The target is a tetratricopeptide (TPR_2) repeat protein from Syntrophothermus, or possibly one domain of it. Its binding site is mostly helical, with a patch of aromatic and aliphatic side chains bordered by charged ones.

Target sequence: MAGKKKLGMGLDLLLSSVQSSVNQPGGIVDWNRIQSVFDQARREDEAGNVFEAYYLYRLASDLVREKGPAITPEAKSLASQSLNNAAVILYEHGYTAQARRLLEKAVQVCPDNLTARDNLNSLLQGG

The starting design, an 86-residue minibinder: MKKARVVIISPGDSPRVRELRREVQAYLEEVLSDPSGDWPDADVRFKIWDIAERIFGDRVRAVALYYDEKKDVWVAAVVLSPEEEN

The predicted pose of the binder on its target:
């Protein structure tokens, strides 16, 4: 077994990030953190670190959903984009049913996300 | 012989948590038994996520996979959000 490829972030960092999010009781949405997570997901995606990107896209969407009291159109758009991009990664790796489910959520969160709508329609057309 | 340990981070222990632990453990043991030495990459972690999502749906928050050199064991961690009330 060759040493595993870099995971992008260690277990401690990953768990700390998730625990901090879960332990924030009734907190106000921190758009700087959510935007930073999304931007990092984009960088990992561009670098070919596909699972790291997938995780960060899912995290960005989860953070928006968990902070629902102050959801703005901008936040809905970012969550929708995050779900769309996570779905593309799943599709490219053969997880088509899961990709469809994420695209449906992306359209539900932000119906005006034309990219997500086009991707969902393409997937439903078999392609 | 390569060893695997699965940690499910969730409020409480339940039959579904034990099911998830068993399924991920079995999958990792299969992967680690592969004599070709092909090693886990993004696909192994995607598969662990897929297993967890089949059992817990949208509660799956994170998946990590790493090697603990001190114990000579591969560790898979699945983090679940608390039960949602709908």
């Amino acid at each position: 077994m060759a040493g595993k490829k870099k995971l992008g972030m260690g277990l401690d960092l990953l768990l700390s990030s998730v625990q901090s999010s879960v332990n924030q009781p009734g907190g106000i949405v921190d758009w700087n953190r959510i935007q930073s997570v999304f931007d990092q997901a984009r960088r990992e995606d561009e670098a070919g670190n596909v699972f790291e990107a997938y995780y960060l896209y899912r995290l960005a969407s989860d953070l928006v959903r968990e902070k629902g009291p102050a959801i703005t159109p901008e936040a809905k758009s970012l969550a929708s984009q995050s779900l769309n991009n996570a779905a593309v990664i799943l599709y490219e790796h053969g997880y088509t049913a899961q990709a469809r489910r994420l695209l449906e959520k992306a359209v539900q969160v932000c119906p005006d996300n034309l990219t997500a709508r086009d991707n969902l329609n393409s997937l439903l057309q078999g392609g | 012989m390569k060893k695997a340990r699965v940690v499910i981070i969730s409020p409480g222990d339940s039959p579904r948590v034990r099911e998830l632990r068993r399924e991920v453990q079995a999958y990792l043991e299969e992967v680690l038994s592969d004599p070709s030495g092909d090693w886990p990459d993004a696909d192994v972690r995607f598969k662990i996520w897929d297993i967890a999502e089949r059992i817990f749906g949208d509660r799956v928050r994170a998946v990590a996979l790493y090697y603990d050199e001190k114990k000579d064991v591969w560790v898979a961690a699945v983090v679940l959000s608390p039960e949602e009330e709908n």

Every structure and outcome here is a computational prediction, and none comes from an assay. Each variant edits the working design, meaning the best binder so far.

## Variant 1: positions 43 and 65

The edits are D to E at position 43, in the binder's second helix, and L to P at position 65, in its second strand. D43 only grazes target H93 and Y95, as L65 does target L7. The variant underperforms badly in silico and has no reliable pose. Proline is the likelier culprit, since it disrupts a strand's backbone hydrogen bonding.

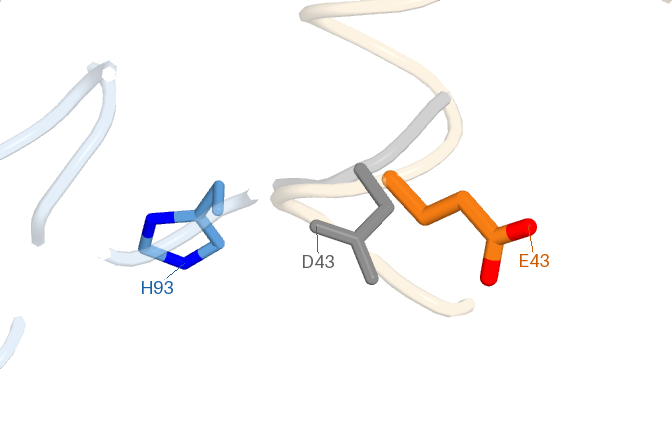
D to E at position 43 beside target H93, with the old side chain gray, the new one orange and the target's residues blue. These views use one predicted model apiece and draw its polar contacts as dashes; the text follows the consensus of the predictions, so the two can differ.

## Variant 2: positions 45 and 61

Two arginines change: R to Q at position 45 and R to L at position 61. On the helix, R45 touches target F51 and pairs with target E52. On the strand, R61 touches target V18 and forms salt bridges with target D62 and E66. Predicted binding is far worse, and the binder's placement is uncertain. Leucine cannot pair with those two acids, which may explain the drop.

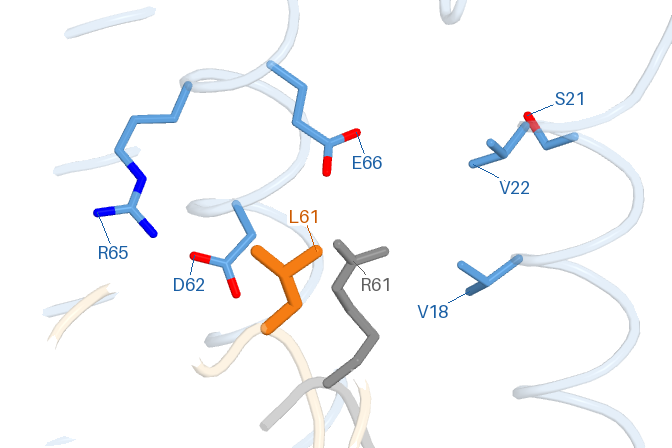
R to L at position 61, with target V18, D62, R65 and E66.

## Variant 3: positions 46 and 64

This variant combines F to N at position 46 with A to S at position 64. F46 nestles among target V50, F51, Y54, I89, L90, H93 and Y95, while A64 brushes target L11 and L14. It is predicted to bind far worse, with no dependable pose. A small, polar asparagine probably fills that hydrophobic patch poorly.

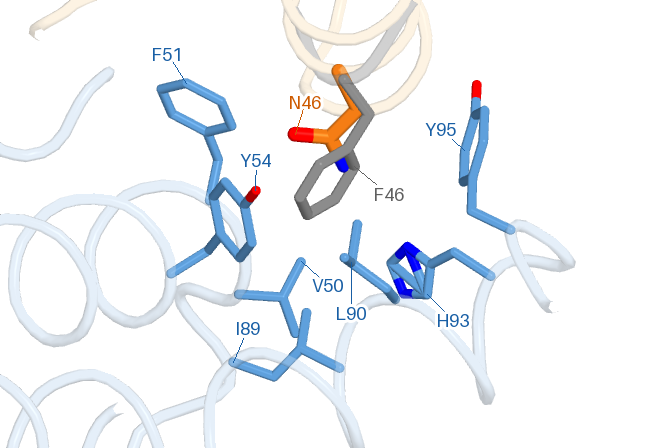
F to N at position 46, overlaid on the earlier pose among target F51, Y54, L90 and Y95.

## Variant 4: positions 2, 39 and 63

The edits are K to M at position 2, W to F at position 39 and V to M at position 63. Loop residues K2 and W39 have no lasting target contact, and the strand's V63 skims target L14 and F51. The variant underperforms in silico. F39 now meets target L7, M63 rests on target F51, and binder W49 hydrogen-bonds to target Y54. These added contacts do not explain the decline.

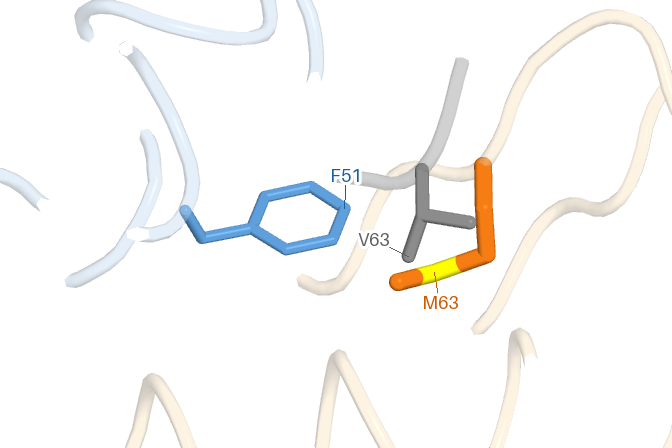
V to M at position 63, beside target F51.

## Variant 5: positions 45 and 46

Helix neighbors change together: R to E at position 45 and F to Y at position 46. R45 pairs with target E52, and F46 occupies the hydrophobic patch. Predicted binding is much worse, and no trustworthy pose emerges. The glutamate may repel target E52, and tyrosine's hydroxyl may be costly to bury.

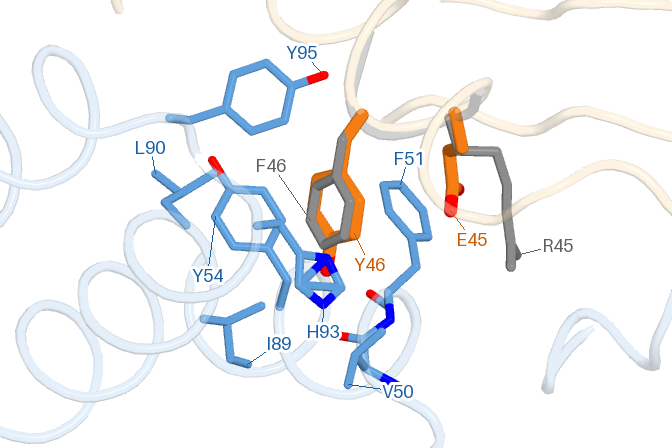
R to E at position 45 and F to Y at position 46, overlaid on the earlier pose with target F51, Y54 and Y95.

## Variant 6: positions 37 and 53

Here G to D at position 37 accompanies E to L at position 53. G37, in a loop, grazes target M1, while the helix's E53 forms a salt bridge with target R58. The variant outperforms the start in silico and becomes the working design.

The pose shifts. L53 lies against target Y95, and D37 has no stable contact. Binder W49 gains target L90 and Y95, binder F46 loses target Y54, I89 and L90, and binder R61 approaches the like-charged target R58. Hydrophobic packing around target Y95 plausibly outweighs the lost salt bridge, though neither edit is tested alone.

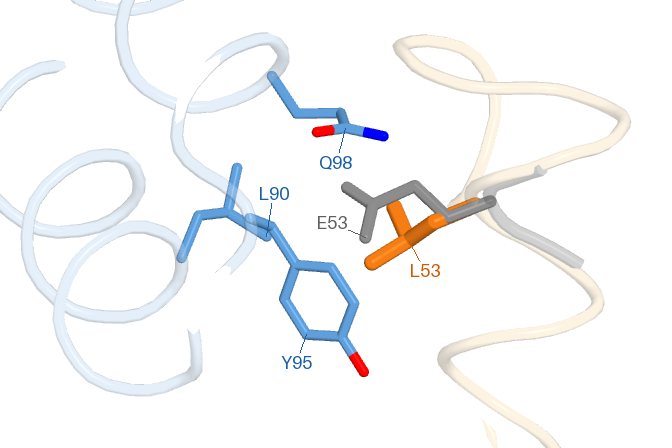
E to L at position 53, with the old binder overlaid on the new pose near target L90, Y95 and Q98.

## Variant 7: positions 2, 45 and 49

The edits are K to S at position 2, R to Q at position 45 and W to F at position 49. K2 has no steady partner, R45 contacts target F51 and E52, and the helix's W49 covers target V50, F51, Y54, L90 and Y95. This variant is predicted to bind better, so all three edits carry forward.

S2 stays free, Q45 keeps target F51 without the salt bridge, and F49 retains target F51, Y54, L90 and Y95. Elsewhere, binder L53 reaches target Q98, binder V63 meets target F51, and binder L65 forms a backbone hydrogen bond with target L7. The smaller ring may let the surfaces settle closer.

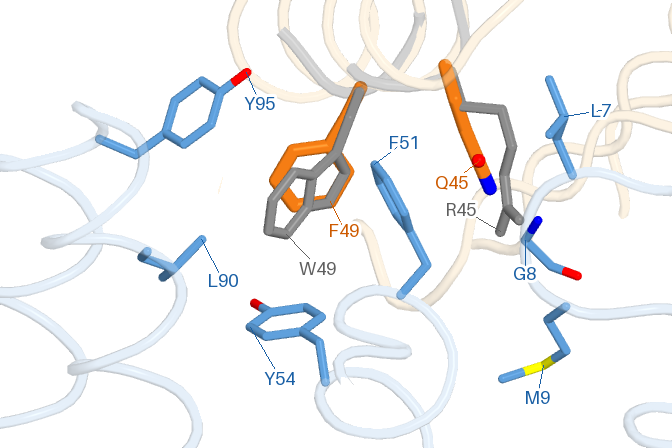
W to F at position 49 and R to Q at position 45, with target F51, Y54, L90 and Y95.

## Variant 8: positions 41 and 62

This variant pairs D to P at position 41 with A to S at position 62. D41, in the second helix, brushes target L7, and the strand's A62 sits against target L14 and Y55. It outperforms the working design in silico and takes its place.

S62 keeps target Y55 and hydrogen-bonds to the backbone of target F51, while P41 has no lasting contact. Binder D50 gains a hydrogen bond to target Y95, and binder E69 meets target K4. Binder F46 lets go of target V50, and binder L65 of target L7. Serine may help by adding a hydrogen bond with little bulk, although proline could also contribute by stiffening the backbone.

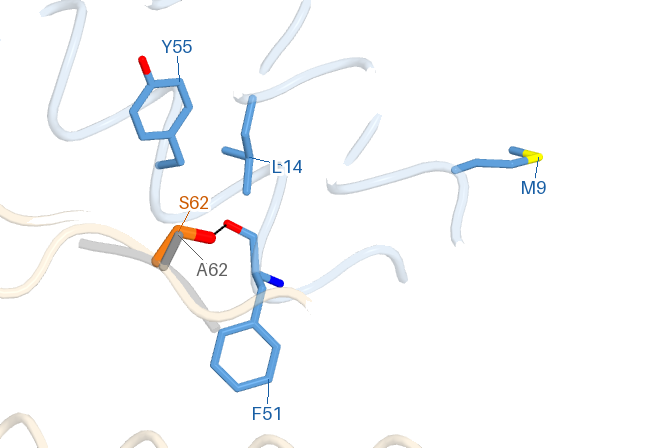
A to S at position 62, with target M9, L14, F51 and Y55.

## Variant 9: positions 27 and 43

The edits are Y to A at position 27, in the first helix, and D to E at position 43. Neither old residue steadily touches the target. Predicted binding is about the same, so the working design stays. The new side chains also lack partners, which probably explains the indifference. Binder I9 picks up target L15, and binder W74 replaces E69 against target K4.

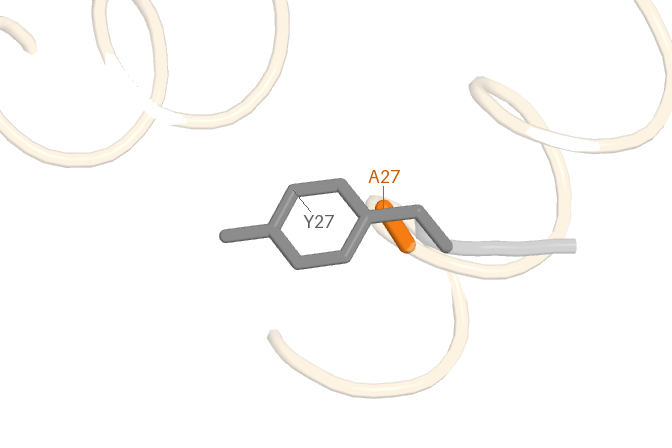
Y to A at position 27, with no target residue close enough to draw.

## Variant 10: positions 38, 43 and 50

Three aspartates change: D to N at position 38, D to E at position 43 and D to E at position 50. Only D50 engages the target, touching and hydrogen-bonding to its Y95. The variant is predicted to bind worse. E50 still touches that tyrosine but loses the hydrogen bond, and binder E69 leaves target K4. Glutamate may be too long to preserve the bond's geometry.

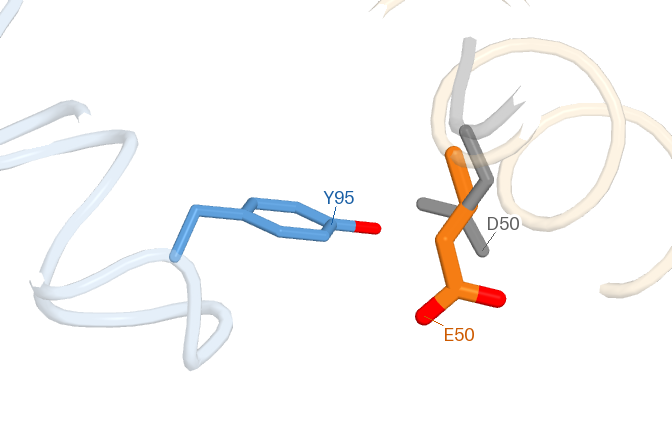
D to E at position 50, beside target Y95.

## Variant 11: positions 45, 58 and 85

The edits are Q to Y at position 45, D to S at position 58 and E to W at position 85. Q45 rests on target F51. In the binder's loops, D58 forms salt bridges with target R58 and K105, and E85 grazes that same lysine. In silico, the variant underperforms by a wide margin, leaving no clear pose. Removing acids beside basic target residues is one plausible cause, and added bulk is another.

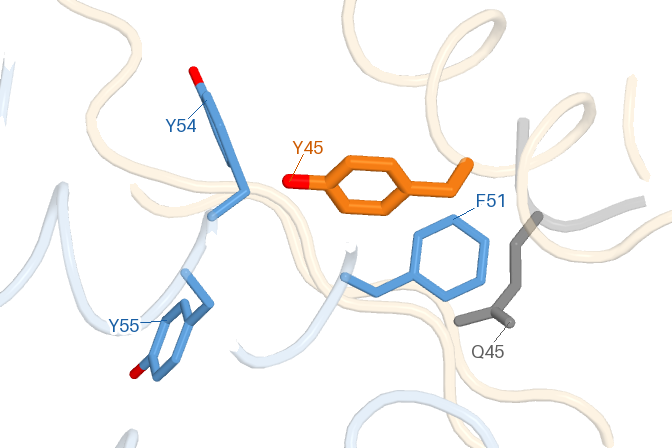
Q to Y at position 45, with target F51, Y54 and Y55.

## Variant 12: positions 46, 60 and 85

Here F to I at position 46 joins V to Q at position 60 and E to Q at position 85. F46 contacts target F51, H93 and Y95, with a backbone hydrogen bond to the last. V60 skims target Y54 and R58, and E85 skims target K105. Predicted binding is far worse, with the pose unresolved. Branched isoleucine may be a poor substitute for a flat ring, though the other edits could share the blame.

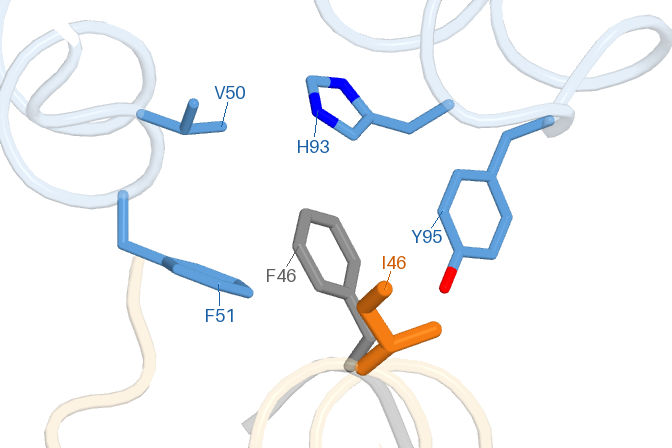
F to I at position 46, overlaid on the earlier pose with target V50, F51, H93 and Y95.

## Variant 13: positions 50 and 77

The edits are D to E at position 50 and A to V at position 77. D50 hydrogen-bonds to target Y95, while A77, in the third strand, has no steady target contact. The variant underperforms heavily in silico and cannot be placed reliably. The drop exceeds that of variant 10, so valine may add a problem within the binder's own fold.

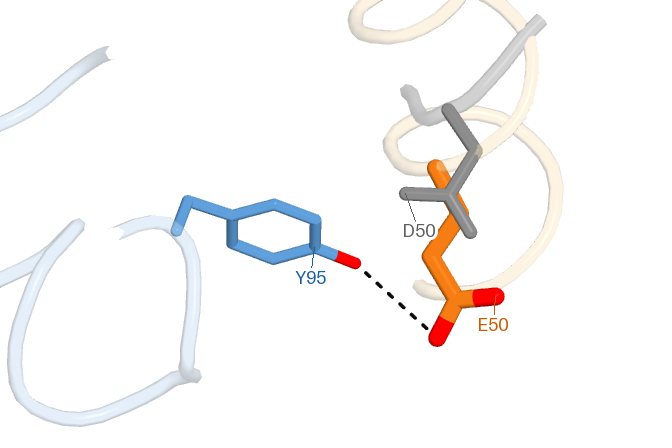
D to E at position 50, shown with target Y95.

## Variant 14: positions 49 and 62

This variant makes F to A at position 49 and S to L at position 62. F49 lies against target F51, Y54, L90 and Y95, and S62 bonds to the backbone of target F51. It is predicted to bind much worse, with no convincing pose. Alanine probably leaves a gap, while leucine removes a hydrogen bond and may crowd its neighbors.

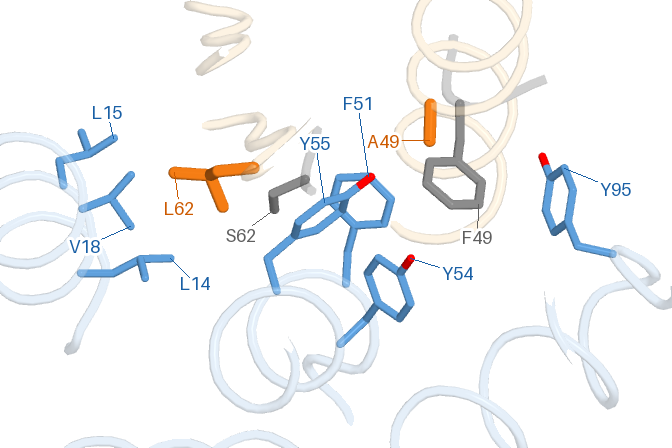
F to A at position 49 and S to L at position 62, with target F51, Y54, Y55 and Y95.

## Variant 15: positions 60 and 61

The edits are V to A at position 60 and R to K at position 61. V60 lightly touches target Y54 and R58. R61 lies along target Y55 and R58 and forms a salt bridge with target D62. Predicted binding falls sharply, and the pose is uncertain. Lysine keeps the charge, so arginine's reach and flat tip may matter, or valine may support the binder's loop.

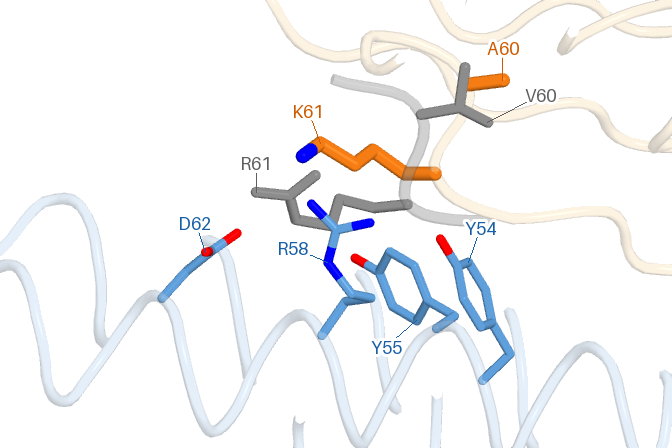
V to A at position 60 and R to K at position 61, with target Y54, Y55, R58 and D62.

## Variant 16: positions 50 and 65

Here D to E at position 50 comes with L to H at position 65. D50 bonds to target Y95, and L65 has no lasting target contact. The variant underperforms greatly in silico, without a reliable pose. A polar histidine may unsettle the strand, compounding any cost at position 50.

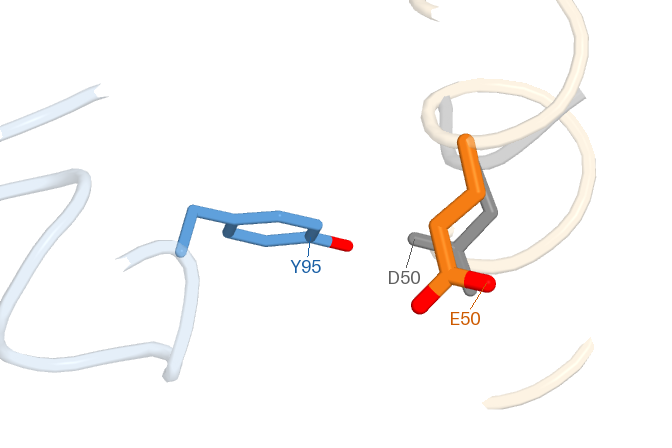
D to E at position 50, overlaid on the earlier pose beside target Y95.

## What the predictions favor

The best design is variant 8, which has a confidently modelled interface and is predicted to bind far better than the start. Its edits leave it with S2, D37, P41, Q45, F49, L53 and S62.

Final sequence: MSKARVVIISPGDSPRVRELRREVQAYLEEVLSDPSDDWPPADVQFKIFDIALRIFGDRVRSVALYYDEKKDVWVAAVVLSPEEEN

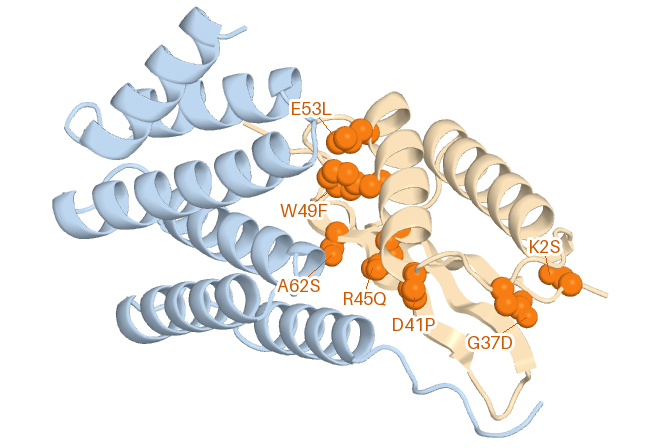
The final complex, with the target pale blue, the binder pale orange and side chains that differ from the start as orange spheres.

Because edits come in groups, preferences at single positions are inferences. The predictions favor a binder helix that presents phenylalanines at 46 and 49 and leucine at 53 to the patch around target F51, Y54, L90 and Y95. Alongside them, a neutral glutamine suffices at 45, and a short aspartate at 50 hydrogen-bonds to target Y95.

Beyond the helix, they favor an acid at 58 facing target R58 and K105, arginine at 61 reaching target D62, and a small hydrogen-bonding side chain at 62. A compact valine at 63 adds packing against target F51.

The changes to avoid, on these predictions, are replacing binder F46 or R61, stripping the ring from 49, lengthening 50, neutralizing 58, putting a bulky residue at 62, and placing proline or histidine in the strand at 65.